# Charge and packing in a minibinder against a DUF1090 domain-containing protein

A surface crowded with charged side chains is a difficult one to bind. Each charge is already well solvated, and a partner that displaces the surrounding water must offer something comparable in return. The site considered here, on a DUF1090 domain-containing protein from Pseudomonadales, poses this problem on a largely helical surface, where a long run of glutamates and aspartates gives way to a group of lysines and arginines.

Target sequence: MKIVVAMTLLSLVTGLAHAQESCASKEADILRQLEHAREQGNAGRIGGLETALGKVRAHCTDEVLQTERQEEIDEAREEVREREADLQEALRDGDSKKIEKRERKLAEAREALREILKD

Starting design, a minibinder of 78 residues: QEEEVIEVKKAILRKRALRYKAKLPAPEAQKRFEELLALLAKPNLTLEVVERLRESIQSAHRYFRKAALAAGVDDDLI

The predicted pose of the binder on its target:
Amino acid sequence: MKIVVAMTLLSLVTGLAHAQESCASKEADILRQLEHAREQGNAGRIGGLETALGKVRAHCTDEVLQTERQEEIDEAREEVREREADLQEALRDGDSKKIEKRERKLAEAREALREILKD
Amino acid sequence: QEEEVIEVKKAILRKRALRYKAKLPAPEAQKRFEELLALLAKPNLTLEVVERLRESIQSAHRYFRKAALAAGVDDDLI
Repeated sequence: MKIVVAMTLLSLVTGLAHAQESCASKEADILRQLEHAREQGNAGRIGGLETALGKVRAHCTDEVLQTERQEEIDEAREEVREREADLQEALRDGDSKKIEKRERKLAEAREALREILKD
Repeated sequence: QEEEVIEVKKAILRKRALRYKAKLPAPEAQKRFEELLALLAKPNLTLEVVERLRESIQSAHRYFRKAALAAGVDDDLI
């Protein structure tokens, strides 16, 4: 099992380790501040924190949806590449029955990608 | 924000690796996908490490699928 374990060591590249706050952490922080503001009866701060909470929730939802869409697109592109390689193998072998089958599978993968990109 | 992206990618890759493992019953493939799934489950992965794991999952899938096809397994089964 070749290089995968060794390549996980690249997670130690500190140049990419920016201080990033998860959506859960951002939400928890605002909720904690809200509790404190409510204990103090600070209506203005309560209102501002409630607005900030809504914005964090909306942003984090959008980020998740965008990530999911991009991964779906990437998976569909990988499928097309794999079906193209399958067809090239059949062409090299000269097996007409395999060629016909793999042409159909490639067309299916391309249609699936087209559907994902359309919306 | 980067942490949410990482967790979404990990979840997607886990489902994908499990699907590949289910379709490729050869013991070497089973072991390899179990290893990759274990690495993916580790805490505090960076985006770069998750991307490397994605590449490794795809590479393993291509390798073991090709081996199965060479052994005569019907491409509809994998």

In the starting complex, binder helix 1 runs from target Ser22 and Cys23 along the stretch between target Glu63 and Glu75. Helix 3 faces target Glu78 to Asp86, and the binder's C-terminal loop reaches target Lys101, Arg102 and Lys105. Each trial modifies the best design so far, called the incumbent, and is compared with it. All structures and outcomes are computed predictions, plausible but untested by measurement.

## The central acidic stretch

Trial 1 mutates binder Lys9 to Asn, which on its own is predicted to be about neutral for binding. The lysine, in helix 1, lies against target Glu71 and forms a salt bridge with it, whereas the shorter, uncharged asparagine only grazes target Thr67 and Glu71. The binder also shifts, bringing its Gln1 against target Gln20 and its Asp75 into a salt bridge with target Lys105, though close to the like charge of target Asp86. These adjustments may offset the lost ion pair. The starting design remains the incumbent.

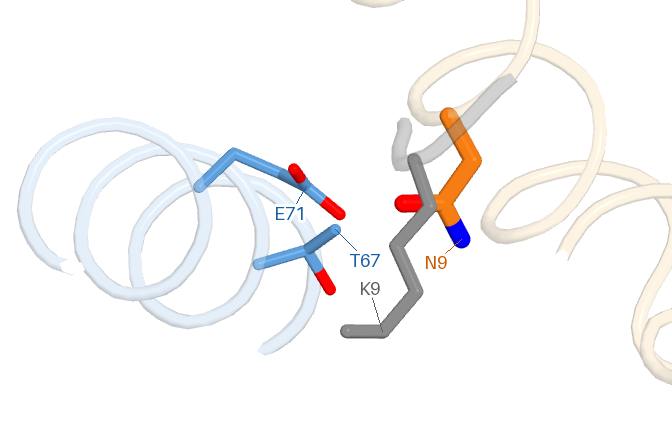
Binder Lys9 to Asn, with the old side chain in gray, the new one in orange, and target Thr67 and Glu71 in blue. Only one of the repeated predictions is pictured each time, with dashes for its possible hydrogen bonds; only those that persist from model to model count as bonds in the text.

With binder Arg65 to Gln, in trial 2, the modelled association with the target deteriorates. This helix 3 arginine pairs with target Asp86 while sitting near the positive charge of target Arg83. Glutamine would remove both the attraction and the repulsion, and the outcome suggests that the attraction matters more. The variant cannot be placed on the target with confidence, however, so its contacts are unknown. Arg65 is retained.

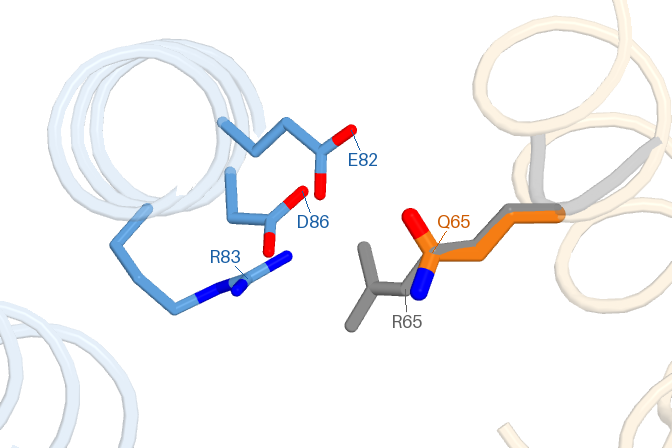
Binder Arg65 to Gln near target Glu82, Arg83 and Asp86, with the variant superimposed on the earlier design's pose.

Were the binder to take on Gln58 to Phe, as in trial 3, the expected result would be a large improvement in binding. The glutamine, also in helix 3, makes only marginal contact with target Glu78 and Glu82, while the phenylalanine rests against Glu78. A glutamate carries methylene groups beneath its carboxylate, and the ring plausibly uses these as a nonpolar surface. A shift in pose may contribute too, since it adds salt bridges from binder Arg54 to target Asp74 and from binder Asp75 to target Lys105. This variant becomes the incumbent.

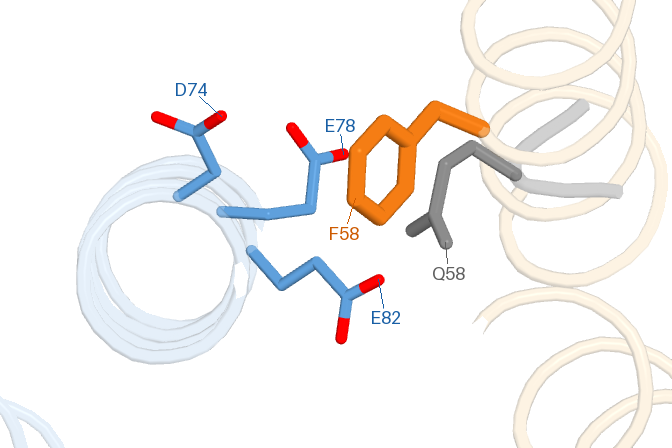
Binder Gln58 to Phe, shown with target Asp74, Glu78 and Glu82.

Taken on its own, binder Arg16 to Tyr (trial 4) is predicted to disfavor binding strongly. In the incumbent, this helix 1 arginine bridges target Glu71 and Glu75 and lies along the latter. Tyrosine offers bulk and a hydroxyl group but no positive charge, and no reliable arrangement of the complex emerges. The likely inference is that these neighboring carboxylates need a cation, which an aromatic ring cannot replace. The mutation is set aside.

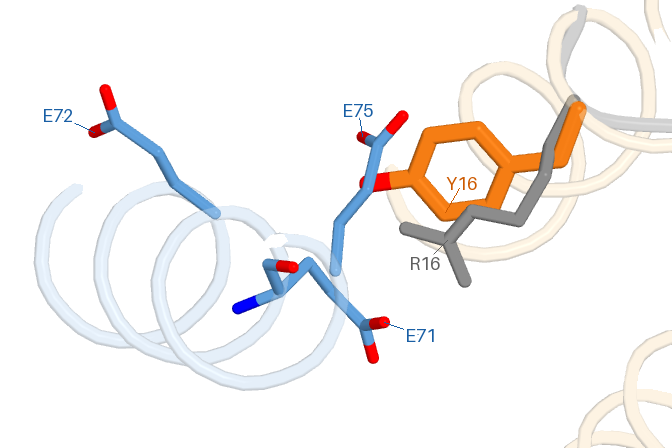
Binder Arg16 to Tyr beside target Glu71, Glu72 and Glu75, with the variant overlaid on the earlier design's pose.

## Along the face of helix 1

In trial 5, with binder Val5 to Glu, the computed association seems to hold. The valine sits against target Glu63, whereas the glutamate gives up that contact and merely brushes target Thr67. Adding a carboxylate near an acidic surface could be costly, but this one may stay mostly in solvent, and the valine's packing appears dispensable. The incumbent is unchanged.

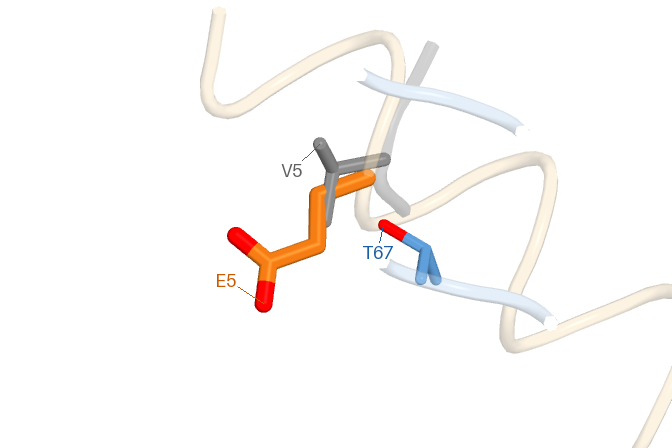
Binder Val5 to Glu near target Thr67, with the old binder superimposed on the new pose.

Trial 6 changes binder Val8 to Thr, and the predicted result is an improvement in binding. Valine contacts target Val64 and Thr67. Threonine keeps only the contact with Thr67, while binder Gln1 comes to rest against target Glu63. Since the mutation exchanges a methyl group for a hydroxyl at nearly constant size, it may better suit these partly polar surroundings, although the contacts do not clearly explain the gain. Thr8 joins Phe58 in the incumbent.

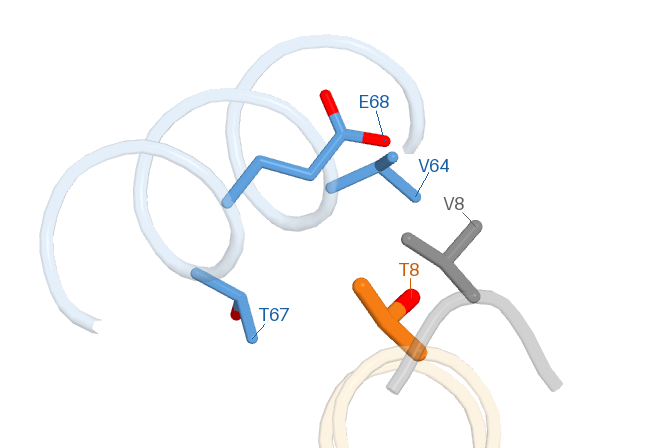
Binder Val8 to Thr, shown with target Val64, Thr67 and Glu68.

By itself, binder Tyr20 to Ala (trial 7) appears in the model to disfavor binding. The tyrosine scarcely reaches target Glu75, and the alanine has no persistent contact, so little is lost directly. Elsewhere, binder Arg16 loses its salt bridge to target Glu71 and its hydrogen bond to that residue's backbone, and binder Arg62 no longer lies against target Glu78. New contacts made by binder Arg54 and Arg65 evidently do not compensate. The ring may help to position Arg16, one helical turn away, and it stays in the design.

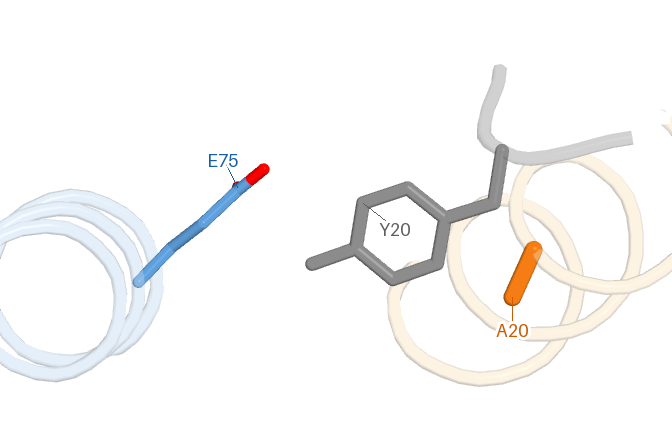
Binder Tyr20 to Ala, shown with target Glu75.

With binder Thr8 to Phe, in trial 8, the predicted association weakens. The ring extends the threonine's contact with target Thr67 to Val64 and Glu68, and binder Val5 and Arg54 also gain contacts. However, packing is lost between binder Glu4 and target Cys23, and between binder Ile12 and target Glu68. A bulky residue here seems to make its contacts at the expense of its neighbors, consistent with the smaller threonine ranking higher. The incumbent keeps Thr8.

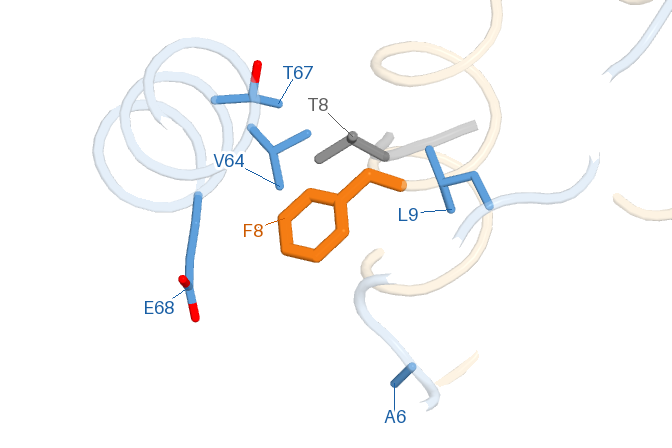
Binder Thr8 to Phe among target Ala6, Leu9, Val64, Thr67 and Glu68.

## Helix 3 and the adjoining loop

Were the binder to adopt Arg65 to Pro, as in trial 9, a large loss of binding would be expected. Like glutamine, proline cannot reproduce the arginine's salt bridge to target Asp86, and again the position of the variant is uncertain. Proline also lacks the backbone amide hydrogen used in helical hydrogen bonding, so distortion of helix 3 may add to the cost of the missing charge. The mutation is not carried forward.

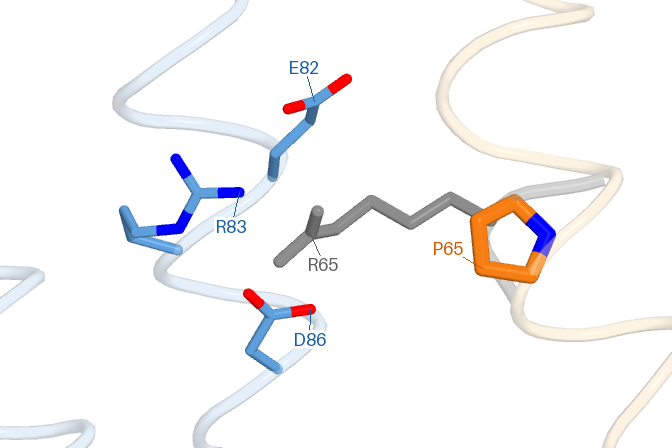
Binder Arg65 to Pro near target Glu82, Arg83 and Asp86, with the variant placed in the earlier design's pose.

Considered alone, binder Asp75 to Glu (trial 10) is computed to be roughly neutral for binding. From the C-terminal loop, the aspartate forms salt bridges with target Lys101, Arg102 and Lys105. The longer glutamate keeps the bridge to Arg102 and leans against Lys101, while binder Asp74 and Asp76 lose their pairings with target Lys101 and Lys105, respectively. This tolerance suggests that the loop's negative charge matters more than the exact pattern of ion pairs. The incumbent retains Asp75.

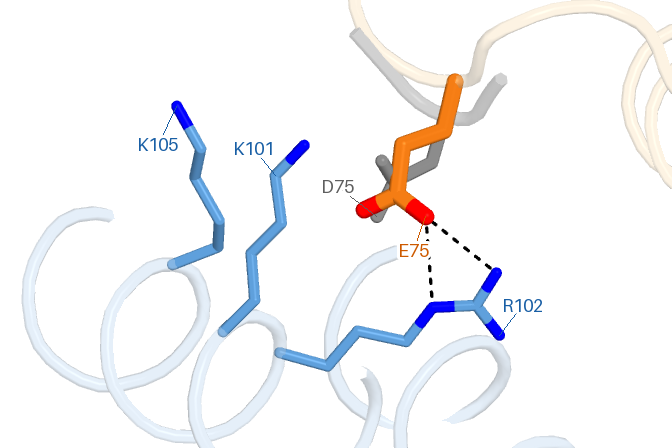
Binder Asp75 to Glu, shown with target Lys101, Arg102 and Lys105.

With binder Arg62 to Glu, in trial 11, the modelled association worsens. The arginine, in helix 3, lies along target Glu78 and pairs with its carboxylate, despite the nearby positive charge of target Arg81. A glutamate could in principle pair with Arg81 instead, but it forms no lasting contact with the target. Binder Arg54 takes up a salt bridge to target Glu78, apparently without making good the loss, and Arg62 is kept.

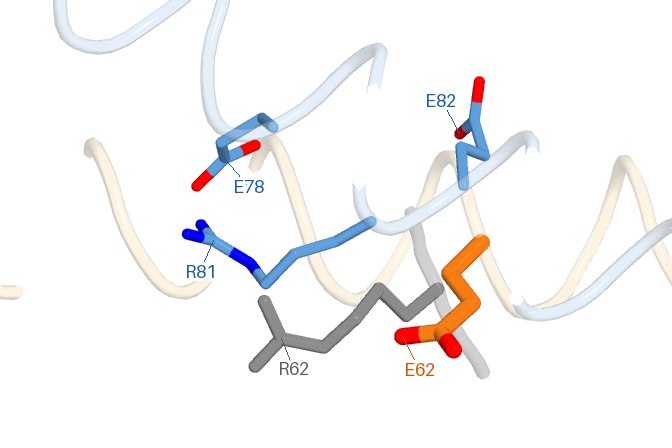
Binder Arg62 to Glu beside target Glu78, Arg81 and Glu82.

## The ends of the interface and the ion pairs between them

Trial 12 mutates binder Glu3 to Phe, with essentially no change in predicted binding. Both side chains, near the start of helix 1, rest against Ser22 in a target loop. That such different residues serve about equally well suggests a peripheral position, with neither a charged partner for the carboxylate nor a pocket for the ring. The incumbent stands.

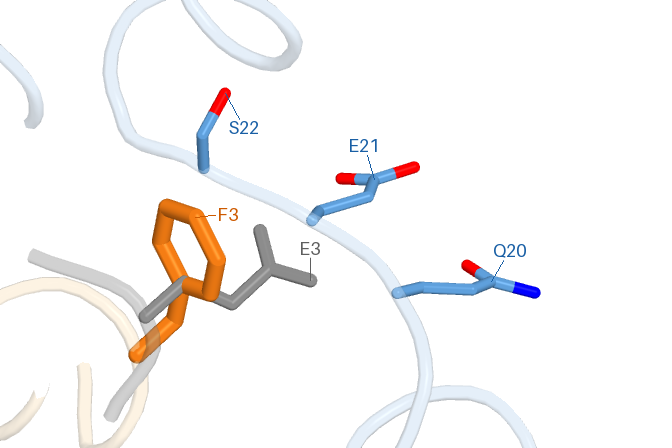
Binder Glu3 to Phe, shown with target Gln20, Glu21 and Ser22.

Taken together, binder Arg19 to Lys and Asp76 to Gln (trial 13) are predicted to disfavor binding. In helix 1, lysine preserves the arginine's salt bridge to target Glu75. In the loop, glutamine touches target Lys101 but forfeits the aspartate's salt bridges to Lys101 and Lys105. The lost loop charge is the more obvious explanation, yet lysine and arginine differ in reach and hydrogen bonding, and the trial cannot separate the two effects. Neither mutation is retained.

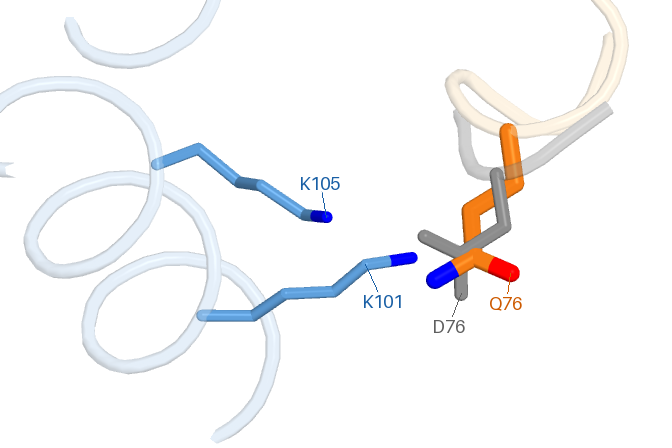
Binder Asp76 to Gln, shown with target Lys101 and Lys105.

With binder Gln1 to Gly and Arg54 to Ser, in trial 14, the computed association improves. The N-terminal glutamine lies against target Glu63 and hydrogen bonds to it, while glycine makes a hydrogen bond to the same residue through its own backbone. In helix 3, serine gives up the arginine's salt bridge to target Asp74 and only skims target Glu71. Binder Glu4 gains contact with target Ser22, though it also approaches the like charge of target Glu63. Smaller side chains may let the binder settle more easily, but the contacts offer no clear explanation, and neither mutation can be credited alone. Both enter the incumbent.

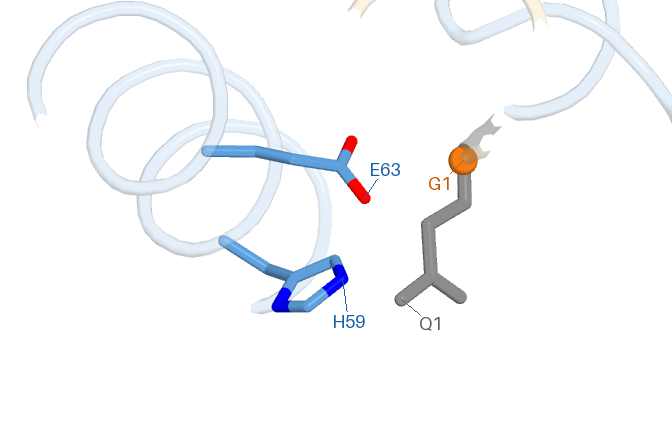
Binder Gln1 to Gly near target His59 and Glu63.

Were the binder to take on Asp75 to His, as in trial 15, the predicted loss of binding would be large. The aspartate's salt bridges to target Lys101, Arg102 and Lys105 disappear, leaving the histidine in glancing contact with target Asp86 and Arg102, and the binder adopts a different pose. Because glutamate is tolerated here and the mostly neutral histidine is not, negative charge is probably what this position requires. Asp75 remains in the binder.

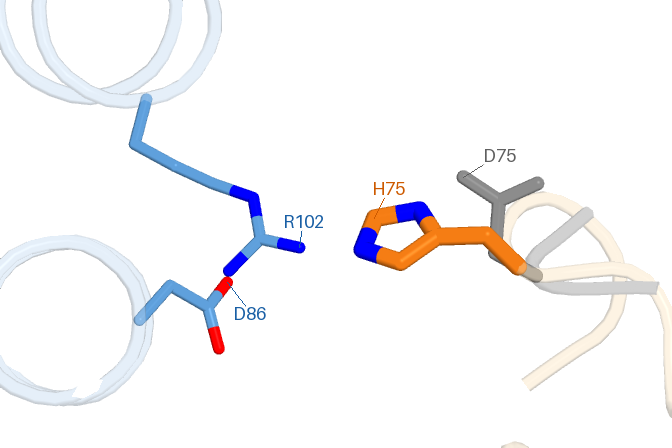
Binder Asp75 to His near target Asp86 and Arg102, with the old binder overlaid on the new pose.

In combination, binder Gly1 to Leu and Lys9 to Val (trial 16) are predicted to disfavor binding strongly. In the incumbent, the glycine backbone hydrogen bonds to target Glu63, and the lysine lies across target Thr67 and Glu71, pairing with the latter. The variant yields no dependable pose for comparison. Asparagine is tolerated at position 9 in the starting design, so loss of charge may not be the whole explanation. A branched, nonpolar valine beside target Glu71, added bulk at the binder's N terminus, or both could be responsible. The incumbent is unchanged.

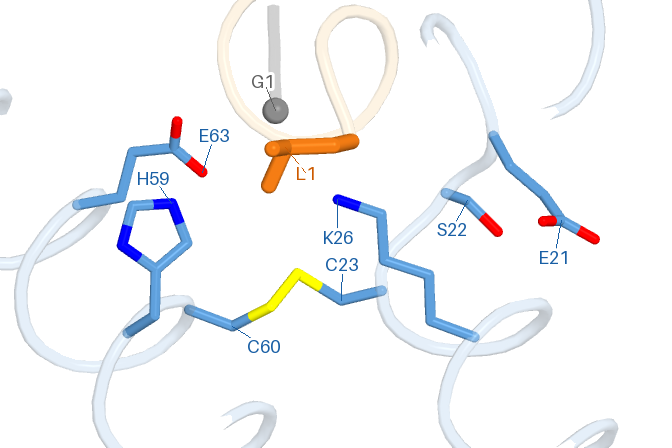
Binder Gly1 to Leu near target Glu21, Ser22, Cys23, Lys26, His59, Cys60 and Glu63, with the variant superimposed on the earlier design's pose.

## What the target asks of a binder

The best design overall is that of trial 14, which carries Gln1 to Gly, Val8 to Thr, Arg54 to Ser and Gln58 to Phe. It ranks far above the starting design in predicted binding, and its interface is modelled with confidence.

Final sequence: GEEEVIETKKAILRKRALRYKAKLPAPEAQKRFEELLALLAKPNLTLEVVERLSESIFSAHRYFRKAALAAGVDDDLI

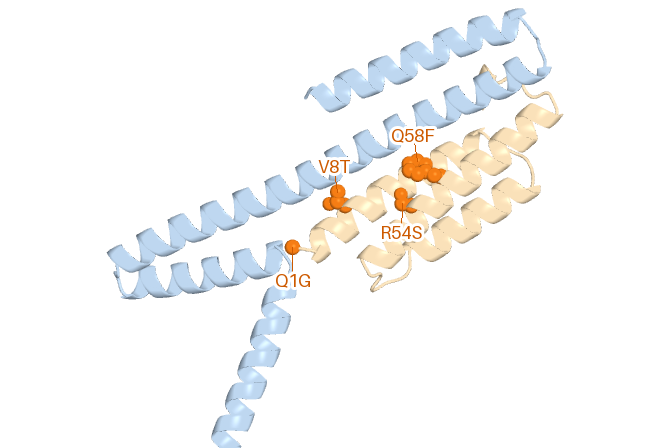
The whole final complex, with the target in pale blue, the binder in pale orange, and the side chains that differ from the start as orange spheres.

The predictions favor a binder whose charges complement those of the target. Arginines at binder positions 16, 62 and 65 meet target Glu71 and Glu75, Glu78, and Asp86, respectively, and every replacement tried at these positions ranks lower. Binder Lys9, Ile12, Arg19 and His61 also line the acidic stretch, though their individual importance is less certain. Opposite target Lys101, Arg102 and Lys105, the preference is for an acidic loop, with Asp or Glu at binder position 75 and probably a carboxylate at 76.

Within this charged framework, the predictions favor phenylalanine at binder position 58, where it covers target Glu75 and Glu78 in the final complex, a compact threonine at 8, and tyrosine at 20, perhaps as a support for Arg16. Glycine at 1 and serine at 54 are favored as a pair, while positions 3 and 5 tolerate the changes tried. On the same computed evidence, a binder should avoid neutralizing or reversing its principal charges, placing a bulky ring at position 8, introducing proline into helix 3 at position 65, or combining leucine at 1 with valine at 9.